# Designing a minibinder against a Spirosoma validum DUF4142 protein

The target is the DUF4142 domain-containing protein from Spirosoma validum.

Target sequence: MTVSLFSQSDTTQFNSFSQYLMLEVAKEGMMQLEVSKVALQKATNPEVRELAQAEVEEQTGLLAKLKEIADAKGITLPASPDPETQAMVTKLQGMSGGSLDKMYVSESGVKGHEKLDKVMSTVESTASDASLKGVARAAHPLVKTHLTVAKQIVNKL

Starting binder: MDEELREQLEELKDNLKEMRDDFKDNPEDGIYRRQIRLKIILGKMIKKNFEPNGMDISDVEEIIEEMEELLQ

This is the structural model for those sequences.
Amino acid sequence: MTVSLFSQSDTTQFNSFSQYLMLEVAKEGMMQLEVSKVALQKATNPEVRELAQAEVEEQTGLLAKLKEIADAKGITLPASPDPETQAMVTKLQGMSGGSLDKMYVSESGVKGHEKLDKVMSTVESTASDASLKGVARAAHPLVKTHLTVAKQIVNKL
Amino acid sequence: MDEELREQLEELKDNLKEMRDDFKDNPEDGIYRRQIRLKIILGKMIKKNFEPNGMDISDVEEIIEEMEELLQ
Repeated sequence: MTVSLFSQSDTTQFNSFSQYLMLEVAKEGMMQLEVSKVALQKATNPEVRELAQAEVEEQTGLLAKLKEIADAKGITLPASPDPETQAMVTKLQGMSGGSLDKMYVSESGVKGHEKLDKVMSTVESTASDASLKGVARAAHPLVKTHLTVAKQIVNKL
Repeated sequence: MDEELREQLEELKDNLKEMRDDFKDNPEDGIYRRQIRLKIILGKMIKKNFEPNGMDISDVEEIIEEMEELLQ
């Protein structure tokens, strides 16, 4: 990258570190999207279905925004879920009833959103790219809200 | 345990207020509009989870109503 009018070190770290963070957000977003689609198809608990529907909508929007940023920067996002996501999807597809509800909310809703909370904090505090920071700033409060709801639901399951 | 629940509720209220304010500042930005709609859905789920625990959620209800008006 040629030196920008602002700083060459910022431009270099910005591209490499922003790419790493963008890929991490995309990977986590793809996991949440895919496992939530399974929960939406299979969960019968109304609160679990509502949580899954909210997650599908949020992660679809997040990934679309990330693709817009990635395209503008010439960065390729993952085209398909990673092996960890595929394993979780397969496991959920083999489950039903209360066992599926508990697995989805505890693994995706709680543990997954604890991880997303940390990823969004890292993007907000360390990324120099304004577009990526903007995505994290917009998404982070929703991640925290989702986590709070998931914690309350799992206690009832 | 009550302290953890209070902390969760206060953090939730703060997050909802931040989203409301961001939307007011950026009403034409589609990402904020979608997030407001999602927050309303999640806010209603929060009512279902906190009210049985005897917690006062009137501030959450007020924010949700304000956000619904902003979407119109």

Every structure and binding change here is a computational prediction, not an observation.

## The central face of the two binder helices

Q: Binder Tyr32 rests on target Ala138, and binder Leu42 on target Ala54 and Thr145. Is the Y32P, L42E variant predicted to improve on the starting design?

A: No, it is a step backward, so the start remains our working design. The variant cannot be placed reliably on the target, but proline may disrupt helix 2, and glutamate may be costly to bury.

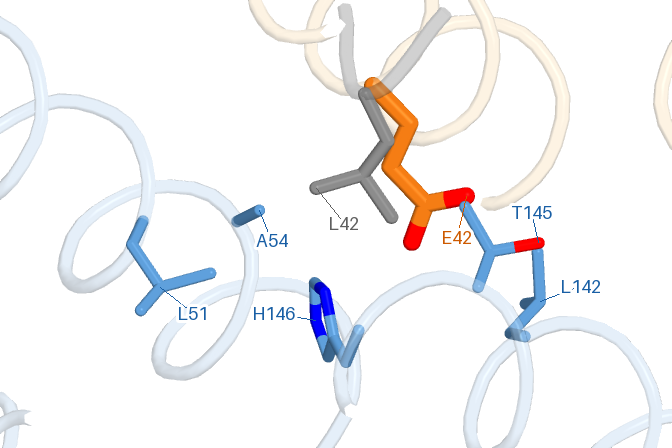
L42E, with the old side chain gray, the new one orange, and target residues including Ala54, Leu142 and Thr145 blue. In every panel, a dashed line is a polar contact in that particular model; only those that persist from model to model count as bonds in the text.

Q: On binder helix 1, Glu11 forms a salt bridge with target Lys144, and Met19 touches target Pro141. If we make E11F and M19A, do we lose affinity?

A: Yes, predicted affinity falls. The binding geometry is uncertain, though removing either a charge pair or a nonpolar contact could be responsible.

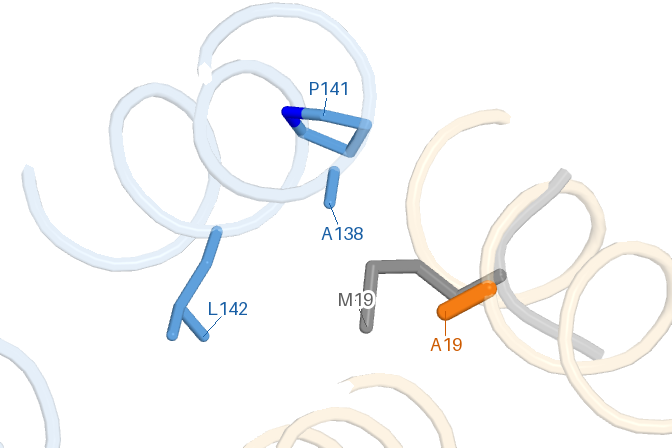
M19A overlaid on the earlier pose, near target Ala138, Pro141 and Leu142.

Q: Binder Tyr32 and Gln35 both touch target Ala138, with Gln35 hydrogen bonding to its backbone. Is the Y32D, Q35E variant tighter or looser than the working design?

A: Neither; computed affinity is about the same, and we keep neither edit. Without a dependable structure, we cannot say why two acids are tolerated.

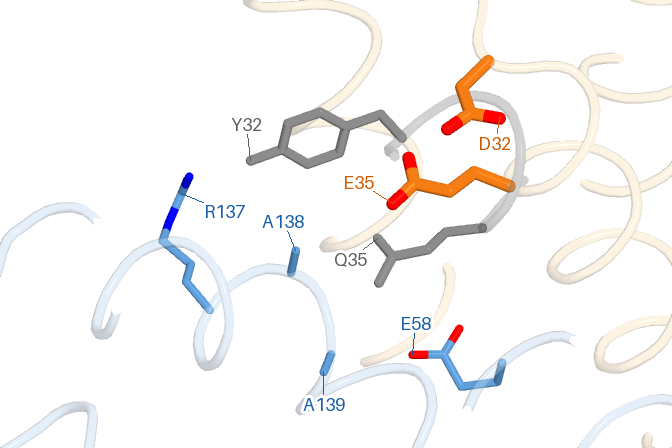
Q35E and Y32D overlaid on the earlier pose, near target Glu58, Arg137 and Ala138.

Q: Binder Gln8 contacts target Thr148 and Gln152, while binder Lys39 lies against target Leu142. Should we expect an improvement from Q8R with K39Q?

A: Yes, an improvement is predicted, and this becomes the working design. Arg8 reaches target Lys151. Gln39 keeps the Leu142 contact and hydrogen bonds to target Thr145 and the Pro141 backbone. A neutral amide may suit this partly nonpolar spot better than a charge, although either edit could supply the gain.

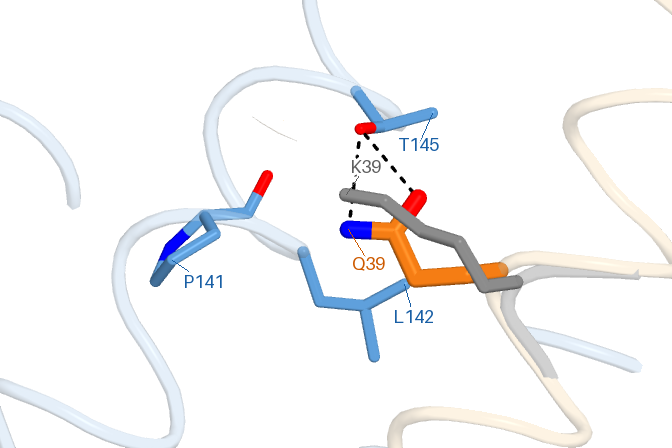
K39Q beside target Pro141, Leu142 and Thr145.

## Helix 2, from the core to the charged edge

Q: Binder Glu18 pairs with target Arg137 and touches Pro141; binder Met45 spans target Glu47, Glu50, Leu51 and Val149. Do E18S and M45A cost us affinity?

A: Yes, modelled affinity drops. Ser18 only grazes Pro141, and Ala45 hardly reaches Val149. The short side chains probably leave too much surface uncovered.

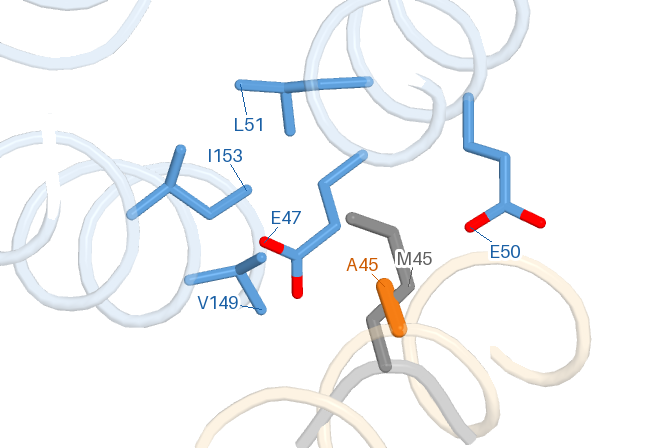
M45A near target Glu47, Glu50, Leu51 and Val149.

Q: Binder Tyr32 touches target Ala138, and binder Leu42 now sits among target Ala54, Leu142, Thr145 and His146. Does Y32M with L42D bind more tightly or more loosely?

A: More loosely, by prediction. Met32 finds no lasting partner. Asp42 hydrogen bonds to His146 but lies close to target Glu58, where repulsion and charge burial may outweigh that bond.

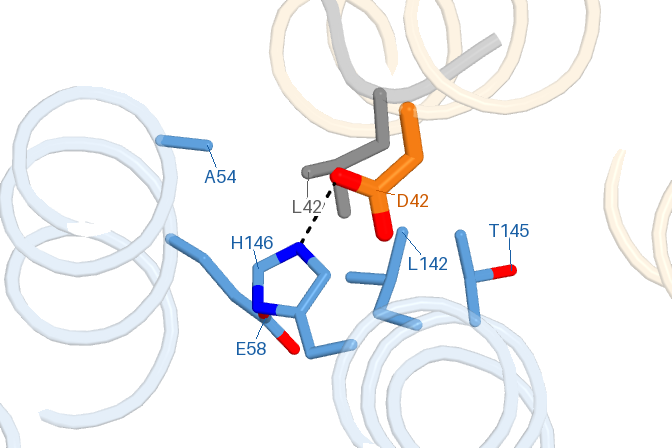
L42D near target Glu58, Leu142 and His146, with the old binder overlaid on the new pose.

Q: Binder Asn15 touches target Lys144, and binder Asn49 hydrogen bonds to target Glu47, Gln152 and Lys156. Is N15D with N49E predicted to beat the working design?

A: No, it does worse. Asp15 loses steady contact, Glu49 merely brushes Gln152, and other helix 1 contacts disappear. Both edits trade a neutral amide for an acid, and either could unsettle the fit.

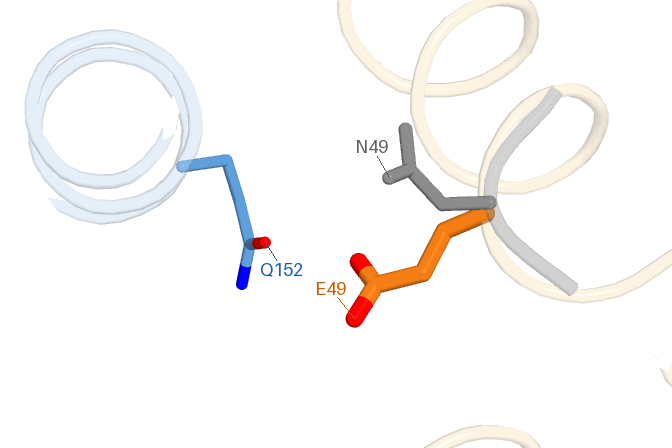
N49E beside target Gln152, with the old binder overlaid on the new pose.

Q: Binder Leu42 fills the space by target Ala54 and His146, while binder Lys48 forms a salt bridge with target Glu50. If we make L42K and K48Y, does affinity suffer?

A: Yes, predicted affinity falls sharply, and no trustworthy pose emerges. Burying lysine is a plausible cause, but so is removing the salt bridge.

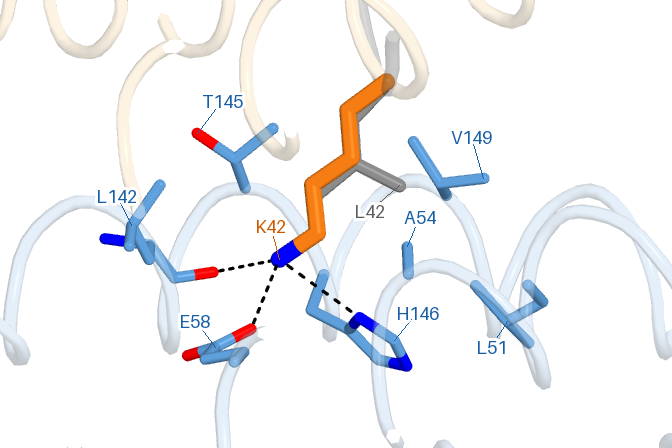
L42K among target Ala54, Glu58, Leu142 and His146.

Q: Binder Asp22 pairs with target Arg137, and binder Asn49 still bonds to target Glu47, Gln152 and Lys156. Is the D22E, N49D variant tighter or looser?

A: Tighter in the model, so both edits carry forward. Asp49 forms a salt bridge with Lys156 and hydrogen bonds to Gln152, despite the nearby Glu47, while Glu22 only skims Arg137 in this structure. Aspartate may add charge while preserving asparagine's reach, unlike the longer glutamate, though its effect is not isolated.

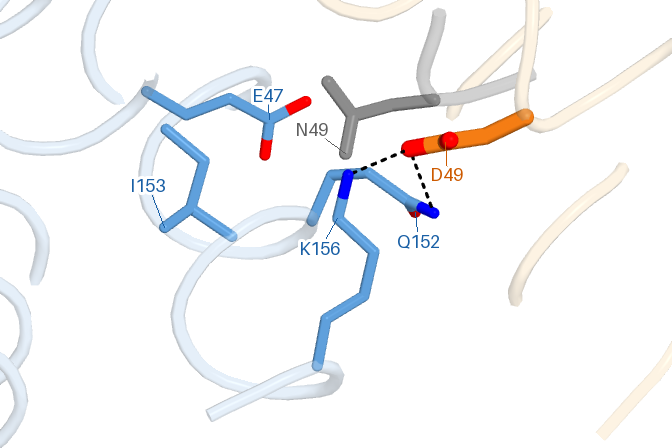
N49D near target Glu47, Gln152 and Lys156.

## The near end of helix 2 and the polar flanks

Q: Binder Ile31 touches target Lys65 and Ala138. Is I31Y predicted to be an improvement?

A: Yes, and it joins the working design. Tyr31 keeps both contacts and adds target Gly61 and Leu62, while binder Arg34 and Gln35 gain hydrogen bonds to the target backbone. This lone edit earns the credit, probably because the ring fills more space between target helices.

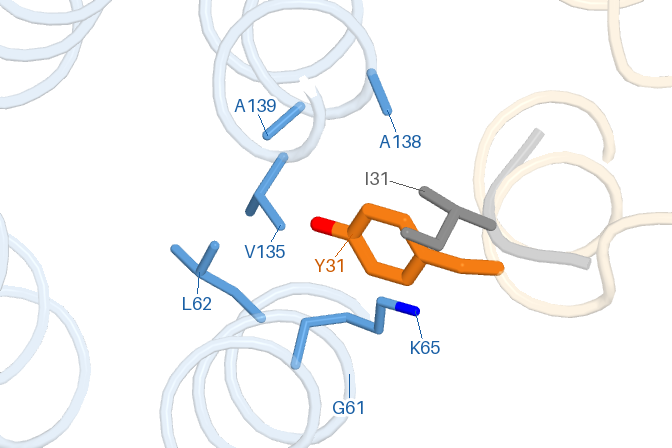
I31Y against target Gly61, Leu62, Lys65 and Ala138.

Q: Binder Arg8 now contacts target Thr148 and Gln152, and binder Gln39 bonds to target Pro141 and Thr145. Do we lose affinity with R8Q and Q39F?

A: Yes, computed affinity declines. Gln8 still bonds to Gln152. Phe39 lies on target Leu142 and Thr145 but cannot make glutamine's hydrogen bonds, which may explain part of the loss.

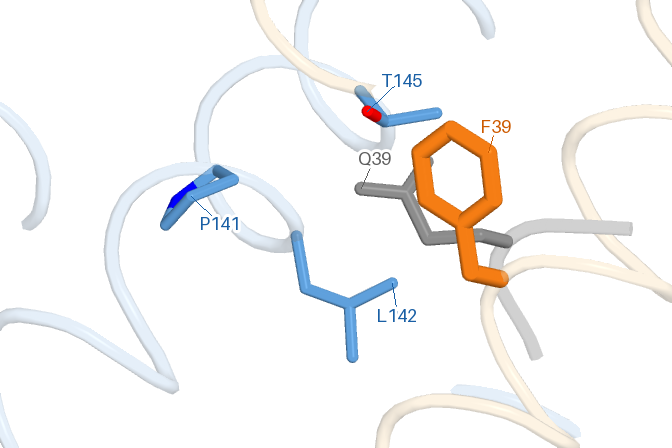
Q39F beside target Pro141, Leu142 and Thr145.

Q: In the working design, binder Glu22 and Arg37 form salt bridges with target Arg137 and Glu57, respectively. Is E22Q with R37I tighter or looser?

A: Neither; predicted affinity roughly matches, and the working design stands. Ile37 has no stable partner, but Gln22 bonds to the Arg137 backbone and binder Arg34 takes over the pairing with Glu57. These replacements may offset the losses.

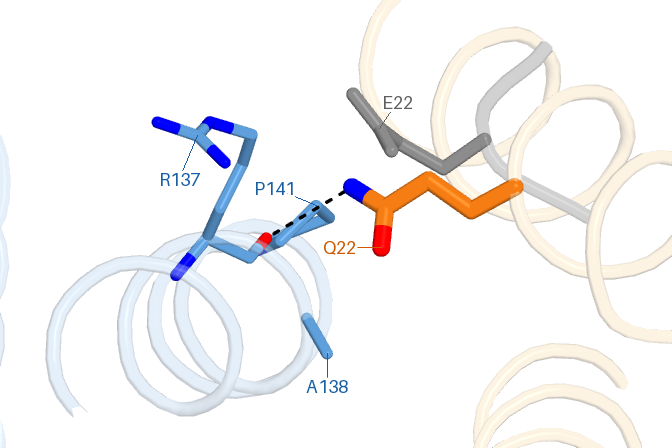
E22Q near target Arg137, Ala138 and Pro141.

Q: Binder Arg8 leans on target Thr148 and Gln152, and binder Glu11 hydrogen bonds to that same threonine. Would R8Q with E11D be an advance?

A: No, the prediction is a setback. Gln8 retains the bond to Gln152, but Asp11 appears too short to reach Thr148. Both variants that restore Gln8 fare worse, which suggests that arginine helps, although each carries another edit.

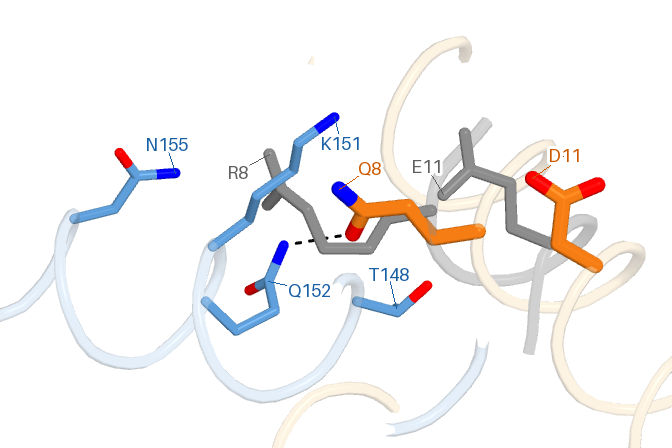
R8Q and E11D near target Thr148, Lys151 and Gln152.

## The nonpolar stripe along helix 2

Q: Binder Leu42 contacts target Ala54, Thr145, His146 and Val149; binder Ile46 contacts target Val149 and Gln152. If we make L42M and I46L, do we give up affinity?

A: No, expected affinity holds about level, though neither edit is adopted. Met42 retains His146 and Val149, and Leu46 adds target Thr148. This region seems to accept nonpolar side chains of similar size.

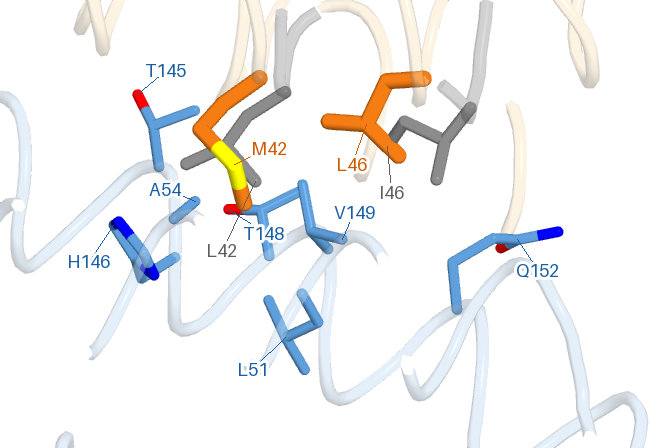
L42M and I46L near target His146, Thr148, Val149 and Gln152.

Q: Take binder Leu42 again, between target Ala54, Thr145, His146 and Val149. Does L42Y alone tighten or loosen binding?

A: It loosens predicted binding. Yet Tyr42 keeps those neighbors, adds target Leu142, and hydrogen bonds to target Glu58 and His146. These contacts do not explain the loss; perhaps the ring crowds the site, or its hydroxyl is costly to remove from water.

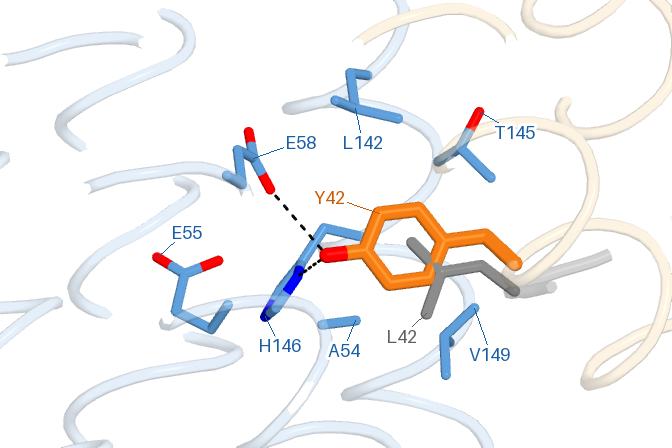
L42Y among target Ala54, Glu58, Leu142 and His146.

Q: Binder Gln35 bonds to the backbone of target Ala138 and touches Leu142, whereas binder Pro52 has no regular target contact. Is Q35M with P52E predicted to do better?

A: Yes, and both edits enter the working design. Met35 nestles against Ala138 and Leu142, and binder Tyr31 gains target Val135. Methionine plausibly suits this nonpolar patch. Glu52 stays off the interface, but could contribute by replacing a helix-straining proline.

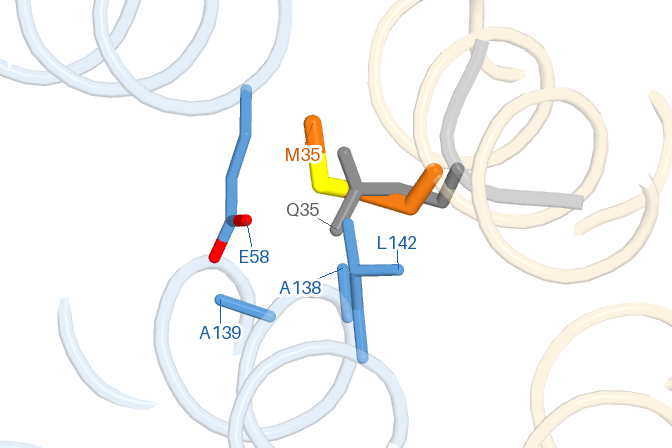
Q35M near target Glu58, Ala138 and Leu142.

Q: Binder Leu38 sits against target Ala54, Glu57, Glu58 and Leu142, while binder Gly43 has no consistent target partner. Do L38I and G43A sacrifice affinity?

A: No, modelled affinity is about unchanged, and so we keep the working design. Ile38 meets the same residues and Ala43 remains out of contact, which probably explains the tie.

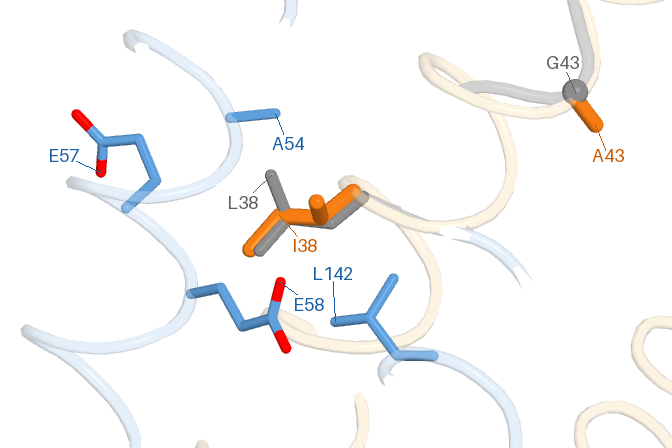
L38I and G43A, shown with target Ala54, Glu57, Glu58 and Leu142.

Q: With binder Leu38 on that same target patch, is L38I by itself tighter or looser?

A: Neither, according to the prediction, so leucine stays. Ile38 again preserves the contacts, suggesting that either isomer fits and that G43A made little difference.

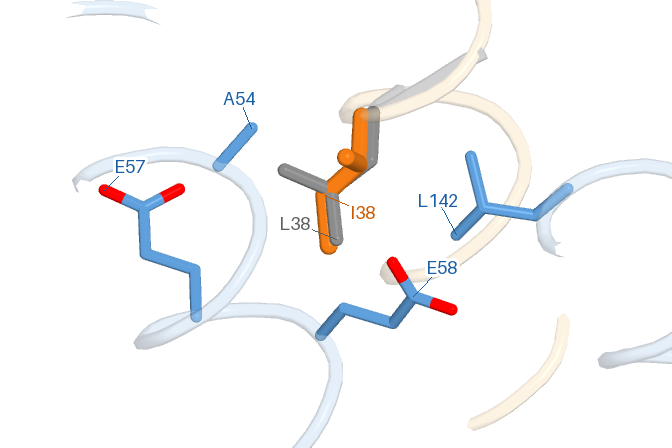
L38I against target Ala54, Glu57, Glu58 and Leu142.

Q: Binder Gln39 bonds to target Pro141 and Thr145, and binder Met45 covers target Glu50 and Val149. Is Q39A with M45K predicted to improve on the working design?

A: No, it is a large step backward. Ala39 scarcely reaches target Leu142, and helix 1 loses contacts. Lys45 forms salt bridges with target Glu47 and Glu50, but these apparently cannot repay the loss of glutamine's bonds, methionine's nonpolar surface, or both.

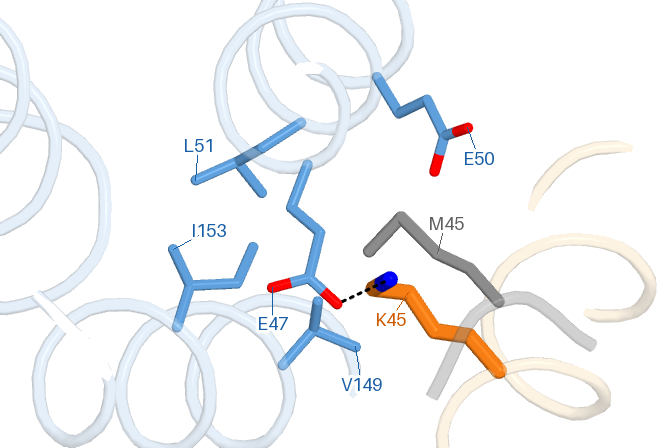
M45K near target Glu47, Glu50 and Val149.

## The whole interface

The best design is the Q35M, P52E variant, which also inherits Q8R, D22E, I31Y, K39Q and N49D. It is predicted to bind far better than the start, with a confidently modelled interface.

Final binder: MDEELRERLEELKDNLKEMRDEFKDNPEDGYYRRMIRLQIILGKMIKKDFEENGMDISDVEEIIEEMEELLQ

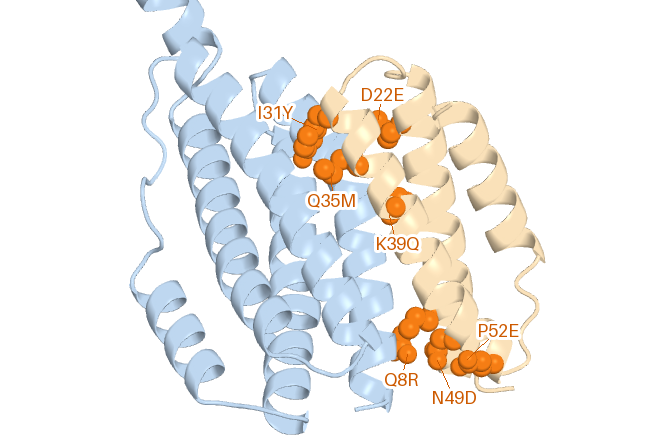
The final complex, with the target pale blue, the binder pale orange, and side chains that differ from the start as orange spheres.

The predictions favor a largely nonpolar stripe on binder helix 2. Tyr31, the only edit shown to help on its own, spreads a ring across target Leu62, Val135 and Ala138. Binder Met35 and leucine or isoleucine at 38 cover target Leu142. Binder positions 42, 45 and 46 suit medium-sized nonpolar side chains, facing the target surface around Ala54, His146 and Val149.

They also favor polar groups with suitable reach, though this evidence comes from paired edits. Binder Gln39 bonds to target Pro141 and Thr145, and binder Asp49 pairs with target Lys156. On helix 1, Arg8 and Glu11 engage target Gln152 and Thr148, while binder Glu18 and Met19 cover target Pro141.

The predictions argue against a charge or tyrosine at binder position 42, and against variants that shorten these contact residues or remove the amide at 39. An added hydrogen bond or salt bridge is not enough to raise predicted affinity: the side chain also needs the size and polarity that its site favors.